The target was a STAS/SEC14 domain-containing protein from Methylomonas, or possibly one domain of it. The site was a largely helical surface combining nonpolar and acidic side chains, and the binder was a nanobody of 113 residues, numbered sequentially rather than by an antibody scheme.

Target sequence: MGYGLKWERIGVVKKFTEKVNDTEFMAATEDVQNNPNFGSILFVINDFSEVNDFEVTPPIIKAYFASVADAYRVNDKVKIAFITQDRELEAQINTFVHSSPLPYRSRVFKSVSEARNWCKGPKFKSP

Starting nanobody: QVQLQESGGGLVQPGGSLRLSCAASGTIFNRIIMGWYRQAPGKERELVASIVRTTTAVYAESVEGRFTISRDNVKNTLYLQMNSLKPEDTAMYYCRDFRNRSWGQGTQVTVSS

Structures and outcomes alike were computed, not measured, with each change judged by how a predictive model rated the interface. The starting nanobody served as the first lead.

Step 1 changed D to N at position 97, in CDR3, and predicted binding was greatly reduced. D97 had only grazed target E30, and N97 made no consistent contact. Elsewhere, hydrogen bonds from binder N30 to target N34 and from binder Y37 to target D22 disappeared, so the aspartate may have helped shape the loop. It was retained.

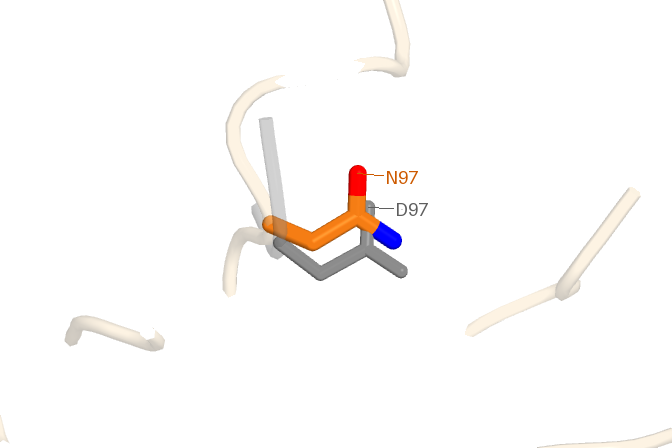
D to N at position 97, with no target residue near enough to draw; close-ups show old side chains in gray, new ones in orange and target residues in blue. The close-ups each come from a single predicted structure, whose polar contacts are dashed; the text goes by what most predictions agree on, which may be fewer bonds.

Step 2 combined I to Y at position 32 (CDR1) with F to M at position 98 (CDR3), leaving the nanobody less likely to bind, by the model. Y32 gained a hydrogen bond to target Q33 but lacked the backbone bond that I32 made to target E30. M98 only brushed the surface, whereas F98 had rested against target D22, M26 and I60. Either loss could have mattered, and neither change was kept.

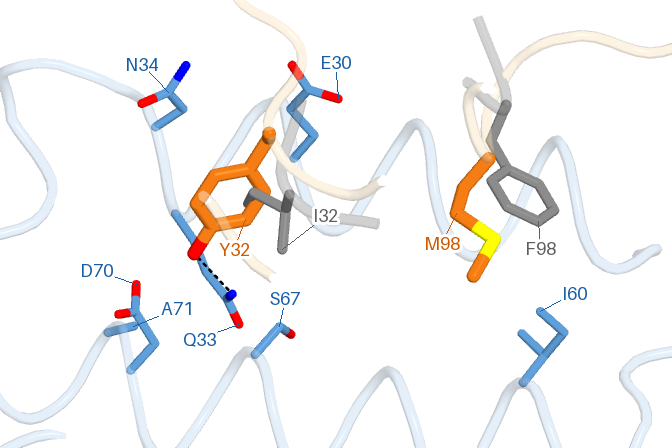
I to Y at position 32 and F to M at position 98, with target E30, Q33, N34 and I60.

In step 3, R to S at positions 96 and 101 improved predicted binding, and this variant became the current lead. Both CDR3 arginines had made marginal contact around target T23, and neither serine engaged the target consistently. However, binder R31 gained a salt bridge to target E30, and binder F98 reached target T23. Removing bulky, charged side chains may have let the loops settle, although the two changes were not tested separately.

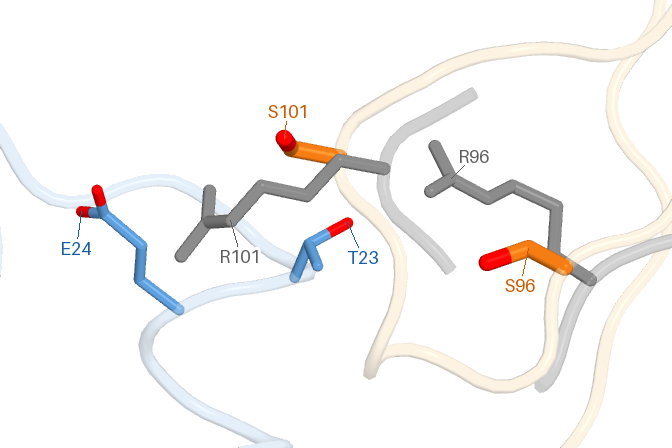
R to S at positions 96 and 101, with target T23 and E24.

Step 4, T to R at position 56 in CDR2, left predicted binding essentially unchanged. The longer side chain lay against target A66, which threonine had scarcely reached, but its charge found no partner. The current lead stood.

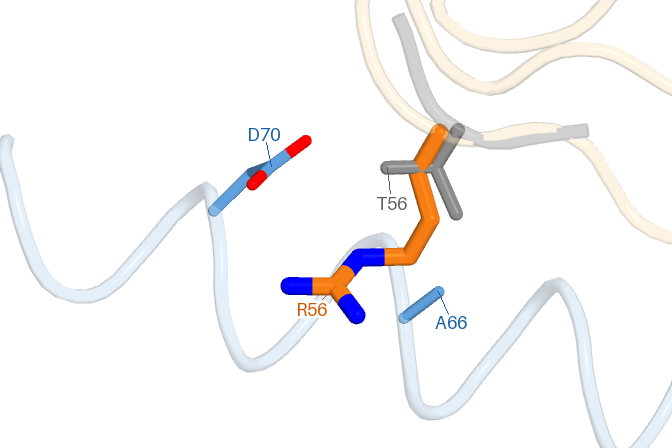
T to R at position 56, with target A66 and D70.

With I to S at position 33 in step 5, predicted binding fell sharply. In CDR1, I33 had leaned on target M26; with serine, the model could not place the nanobody reliably. A small polar residue probably left this nonpolar patch uncovered, and the change was dropped.

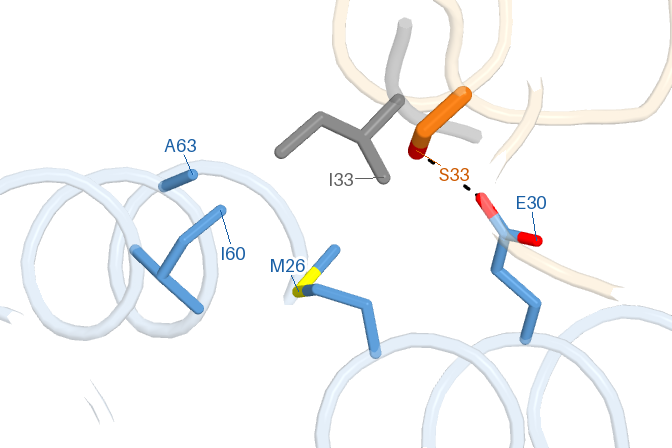
I to S at position 33, with target M26, E30, I60 and A63.

Step 6 paired V to I at position 58 (CDR2) with R to F at position 99 (CDR3), and predicted binding was reduced. V58 had contacted target P59, K62 and A63, while I58 merely skimmed P59. F99 spread over target T23, M26, A27 and E30, but could not reproduce the arginine's salt bridges to target E30 and D31 or its hydrogen bond to the A27 backbone. The pair was discarded.

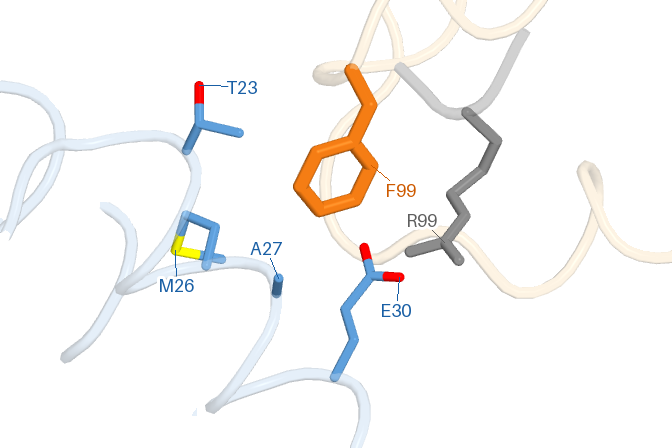
R to F at position 99, with target T23, M26, A27 and E30 and the old binder overlaid on the new pose.

Step 7 changed I to F at position 33, making binding more likely, by the model. Isoleucine had packed only against target M26, whereas the ring also reached target T29 and S67, and neighbouring binder I32 gained contact with target N34. The broad, flat side chain apparently filled the space between the target helices better. This became the current lead.

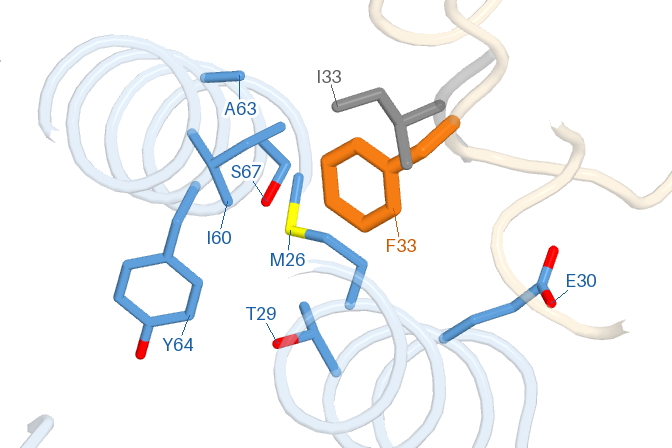
I to F at position 33, with target M26, T29, A63 and S67.

In step 8, F to L at position 33 together with F to V at position 98 reduced predicted binding. L33 touched target M26 and A63 but no longer T29 or S67. V98 kept target M26 and formed a backbone hydrogen bond to T23, but lost D22 and I60. The smaller side chains seemed to cover the site less well, and both phenylalanines stayed.

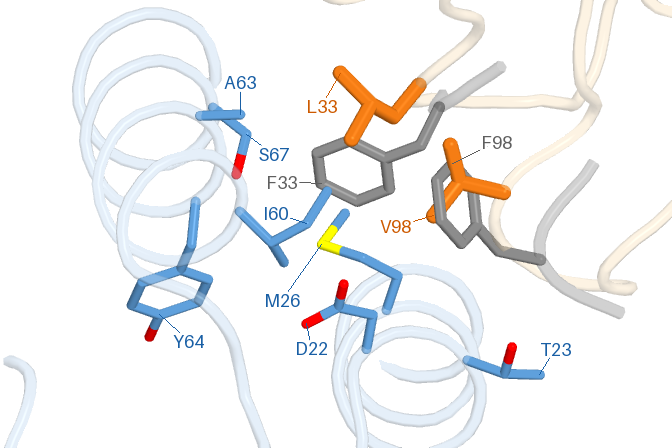
F to L at position 33 and F to V at position 98, with target D22, T23, M26 and S67.

Step 9 made V to I at position 58 alone, with no appreciable effect on predicted binding. Isoleucine kept target K62 and A63 while losing P59, and was not adopted. This tolerance suggested that the loss of R99 had driven the decline in step 6, although the lead had since changed.

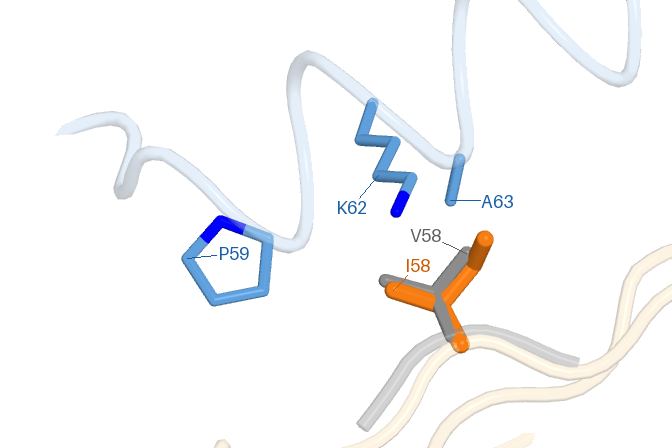
V to I at position 58, with target P59, K62 and A63.

F to V at position 98, alone in step 10, greatly reduced predicted binding. Valine touched target M26 and E30 but gave up D22, T23 and I60, and binder Y37 lost its hydrogen bond to target D22. It was probably too short to stand in for the ring and was rejected. The contacts did not explain why the decline exceeded that in step 8.

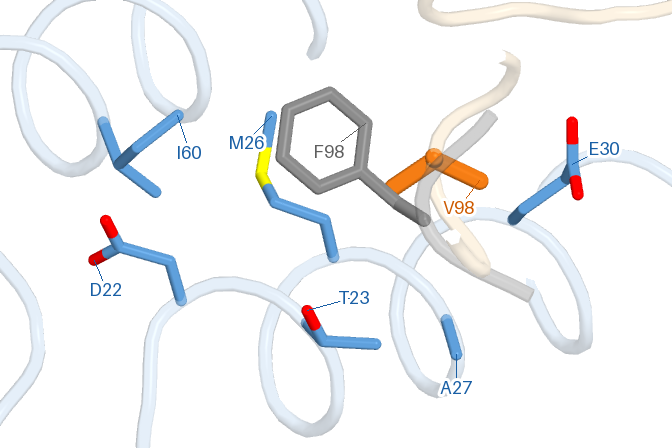
F to V at position 98, with target D22, T23, M26, E30 and I60.

After S to N at position 50 in step 11, predicted binding remained about the same. This CDR2 serine had lightly touched target I60 and A63. Asparagine sat more closely against A63 but added no hydrogen bond, so the current lead was kept.

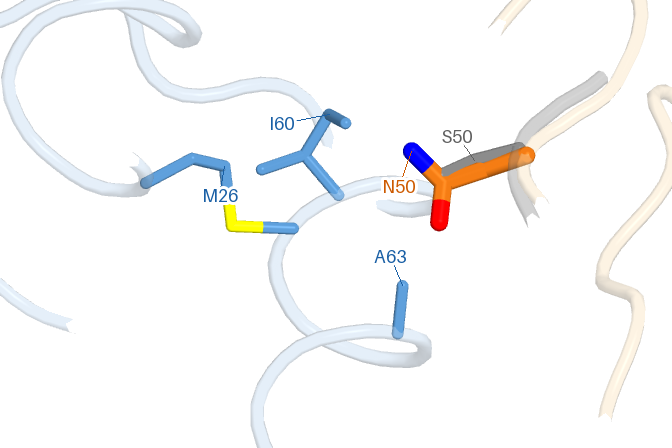
S to N at position 50, with target M26, I60 and A63.

Step 12 introduced V to N at position 52 (CDR2) and R to H at position 99, and the model rated binding far less likely. N52 exchanged packing on target A63 and S67 for a hydrogen bond to target D70. H99, shorter and mostly uncharged, hydrogen-bonded to target D31 but formed no salt bridge, and binder R31 and R53 lost theirs to target E30 and D70. The new hydrogen bonds apparently did not compensate, and the pair was set aside.

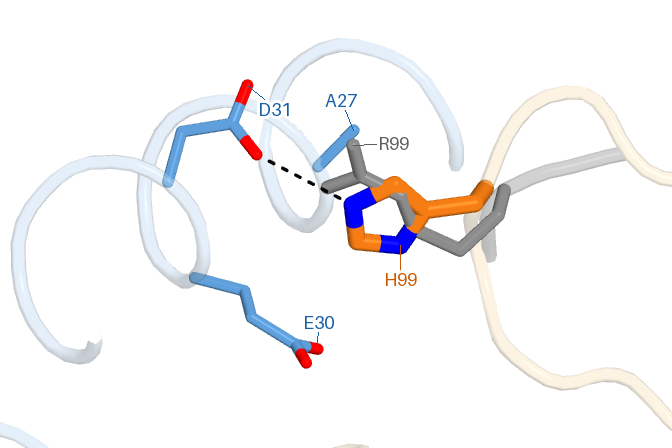
R to H at position 99, with target A27, E30 and D31.

In step 13, F to Y at position 33 sharply reduced predicted binding. Tyrosine kept the ring's contacts with target M26, T29 and S67 and even hydrogen-bonded to S67. Yet binder Y37 and F98 both lost target D22, and binder L47 lost target P59. Accommodating the hydroxyl may have shifted the whole nanobody, and F33 was retained.

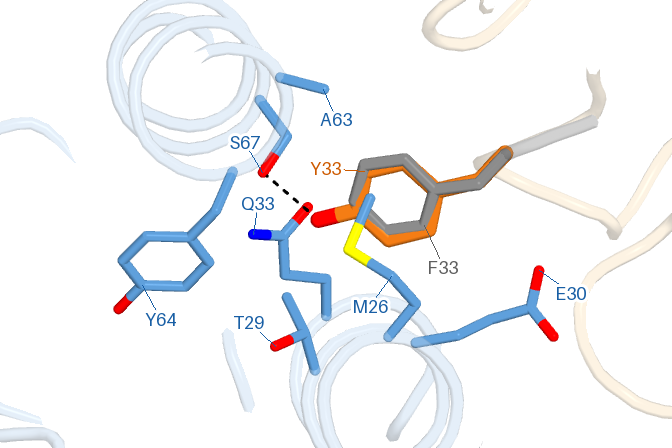
F to Y at position 33, with target M26, T29 and S67.

Step 14 made the same change, F to Y, at position 98, and predicted binding improved. The ring still lay against target D22, T23 and M26, though no longer I60. A hydroxyl might suit this partly polar patch, but no new hydrogen bond appeared to explain the gain. The variant became the current lead.

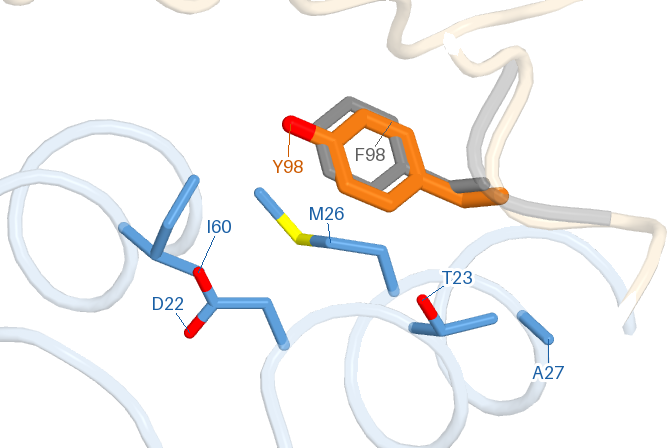
F to Y at position 98, with target D22, T23, M26 and I60.

Y to M at position 98, in step 15, made binding much less likely, by the model. Methionine only grazed the residues that tyrosine had covered, and the bonds from binder Y37 to target D22 and from binder R31 to target E30 were lost. A flexible nonpolar chain seemed a poor substitute for a rigid ring, so Y98 stayed.

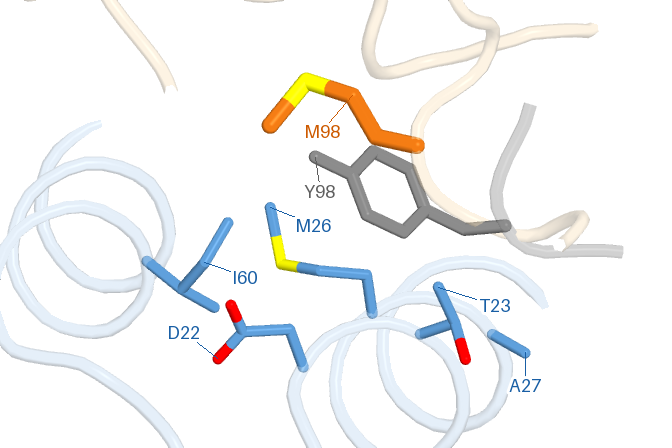
Y to M at position 98, with target D22, T23, M26 and I60.

Step 16 changed Y to K at position 98, and predicted binding dropped steeply. Lysine kept only target M26 and formed no salt bridge with the acidic target D22, while binder Y37 again lost its hydrogen bond. Shape appeared to matter more than charge here, and the change was discarded.

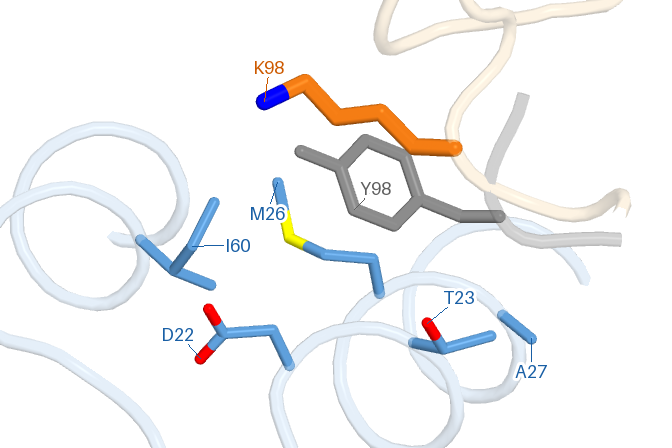
Y to K at position 98, with target D22, T23 and M26.

In step 17, F to I at position 33 restored the starting residue and greatly reduced predicted binding. Contact shrank from target M26, T29 and S67 to M26 alone, and binder I32 lost target Q33. The ring's wider reach still seemed important alongside Y98, and it was kept.

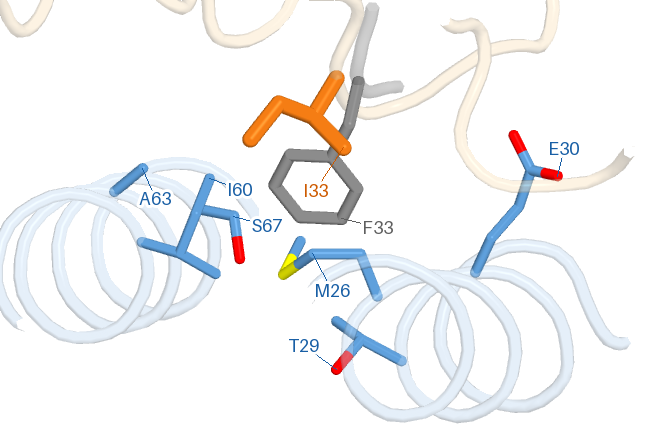
F to I at position 33, with target M26, T29 and S67.

With Y to R at position 59 (CDR2) in step 18, predicted binding was much reduced. The tyrosine had scarcely touched target P59 and arginine had no stable contact, so the interface offered little explanation. Y59 may have supported the nanobody's own structure, and it remained.

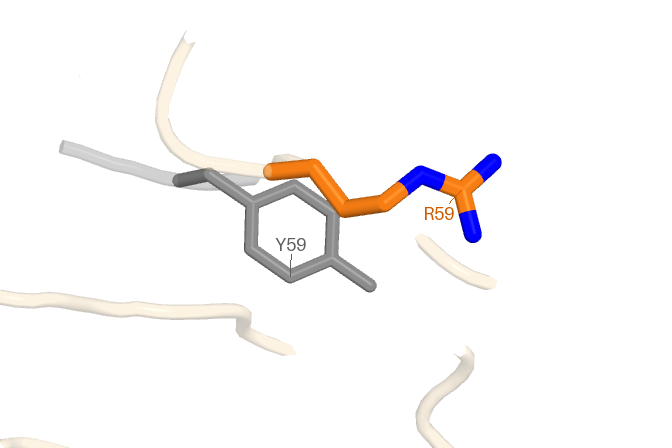
Y to R at position 59, with no target residue near enough to draw.

Step 19, F to Q at position 33, left the nanobody far less likely to bind, by the model. Glutamine kept target M26 but lost T29 and S67, and binder I32 again lost target Q33. A flexible polar side chain presumably could not fill the space as the ring had, and the change was rejected.

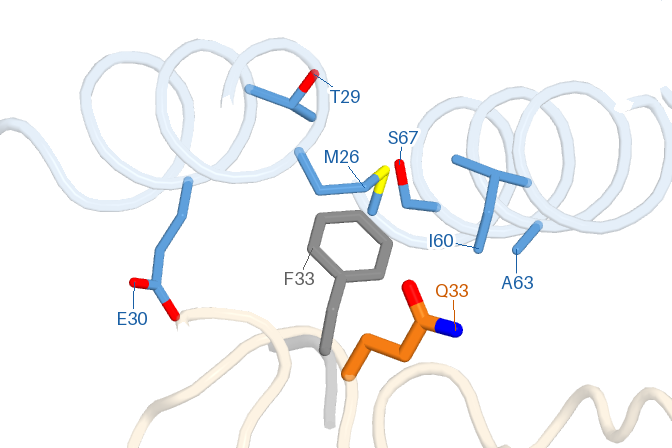
F to Q at position 33, with target M26, T29 and S67.

The best design was the lead from step 14, carrying I to F at position 33, R to S at positions 96 and 101, and F to Y at position 98. Its interface was confidently modelled, and its predicted binding was greatly improved over the start.

Final nanobody: QVQLQESGGGLVQPGGSLRLSCAASGTIFNRIFMGWYRQAPGKERELVASIVRTTTAVYAESVEGRFTISRDNVKNTLYLQMNSLKPEDTAMYYCSDYRNSSWGQGTQVTVSS

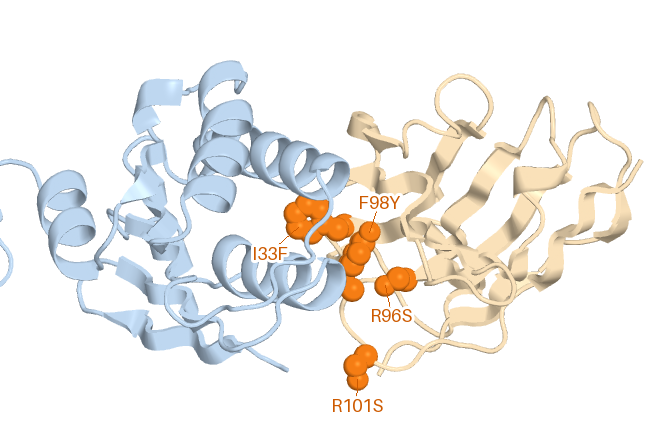
The final complex, with the target in pale blue, the binder in pale orange and side chains differing from the start as orange spheres.

Overall, the predictions favored two aromatic binder residues against target M26: phenylalanine at position 33, extending to target T29 and S67, and tyrosine at position 98, covering target D22 and T23. Arginine at binder positions 31 and 99 complemented the acidic target E30 and D31. Nonpolar binder residues I32, L47, V52 and V58 supplied further packing, and every loss of the hydrogen bond from framework Y37 to target D22 accompanied reduced predicted binding. The paired serines at binder positions 96 and 101 were preferred to arginines, while positions 50, 56 and 58 tolerated the changes tried without benefit. The predictions argued against nonaromatic residues at binder positions 33 and 98, a hydroxyl on the ring at 33 and, less certainly, loss of the charge at 99. They also favored keeping binder D97 and Y59, even though both hardly touched the target.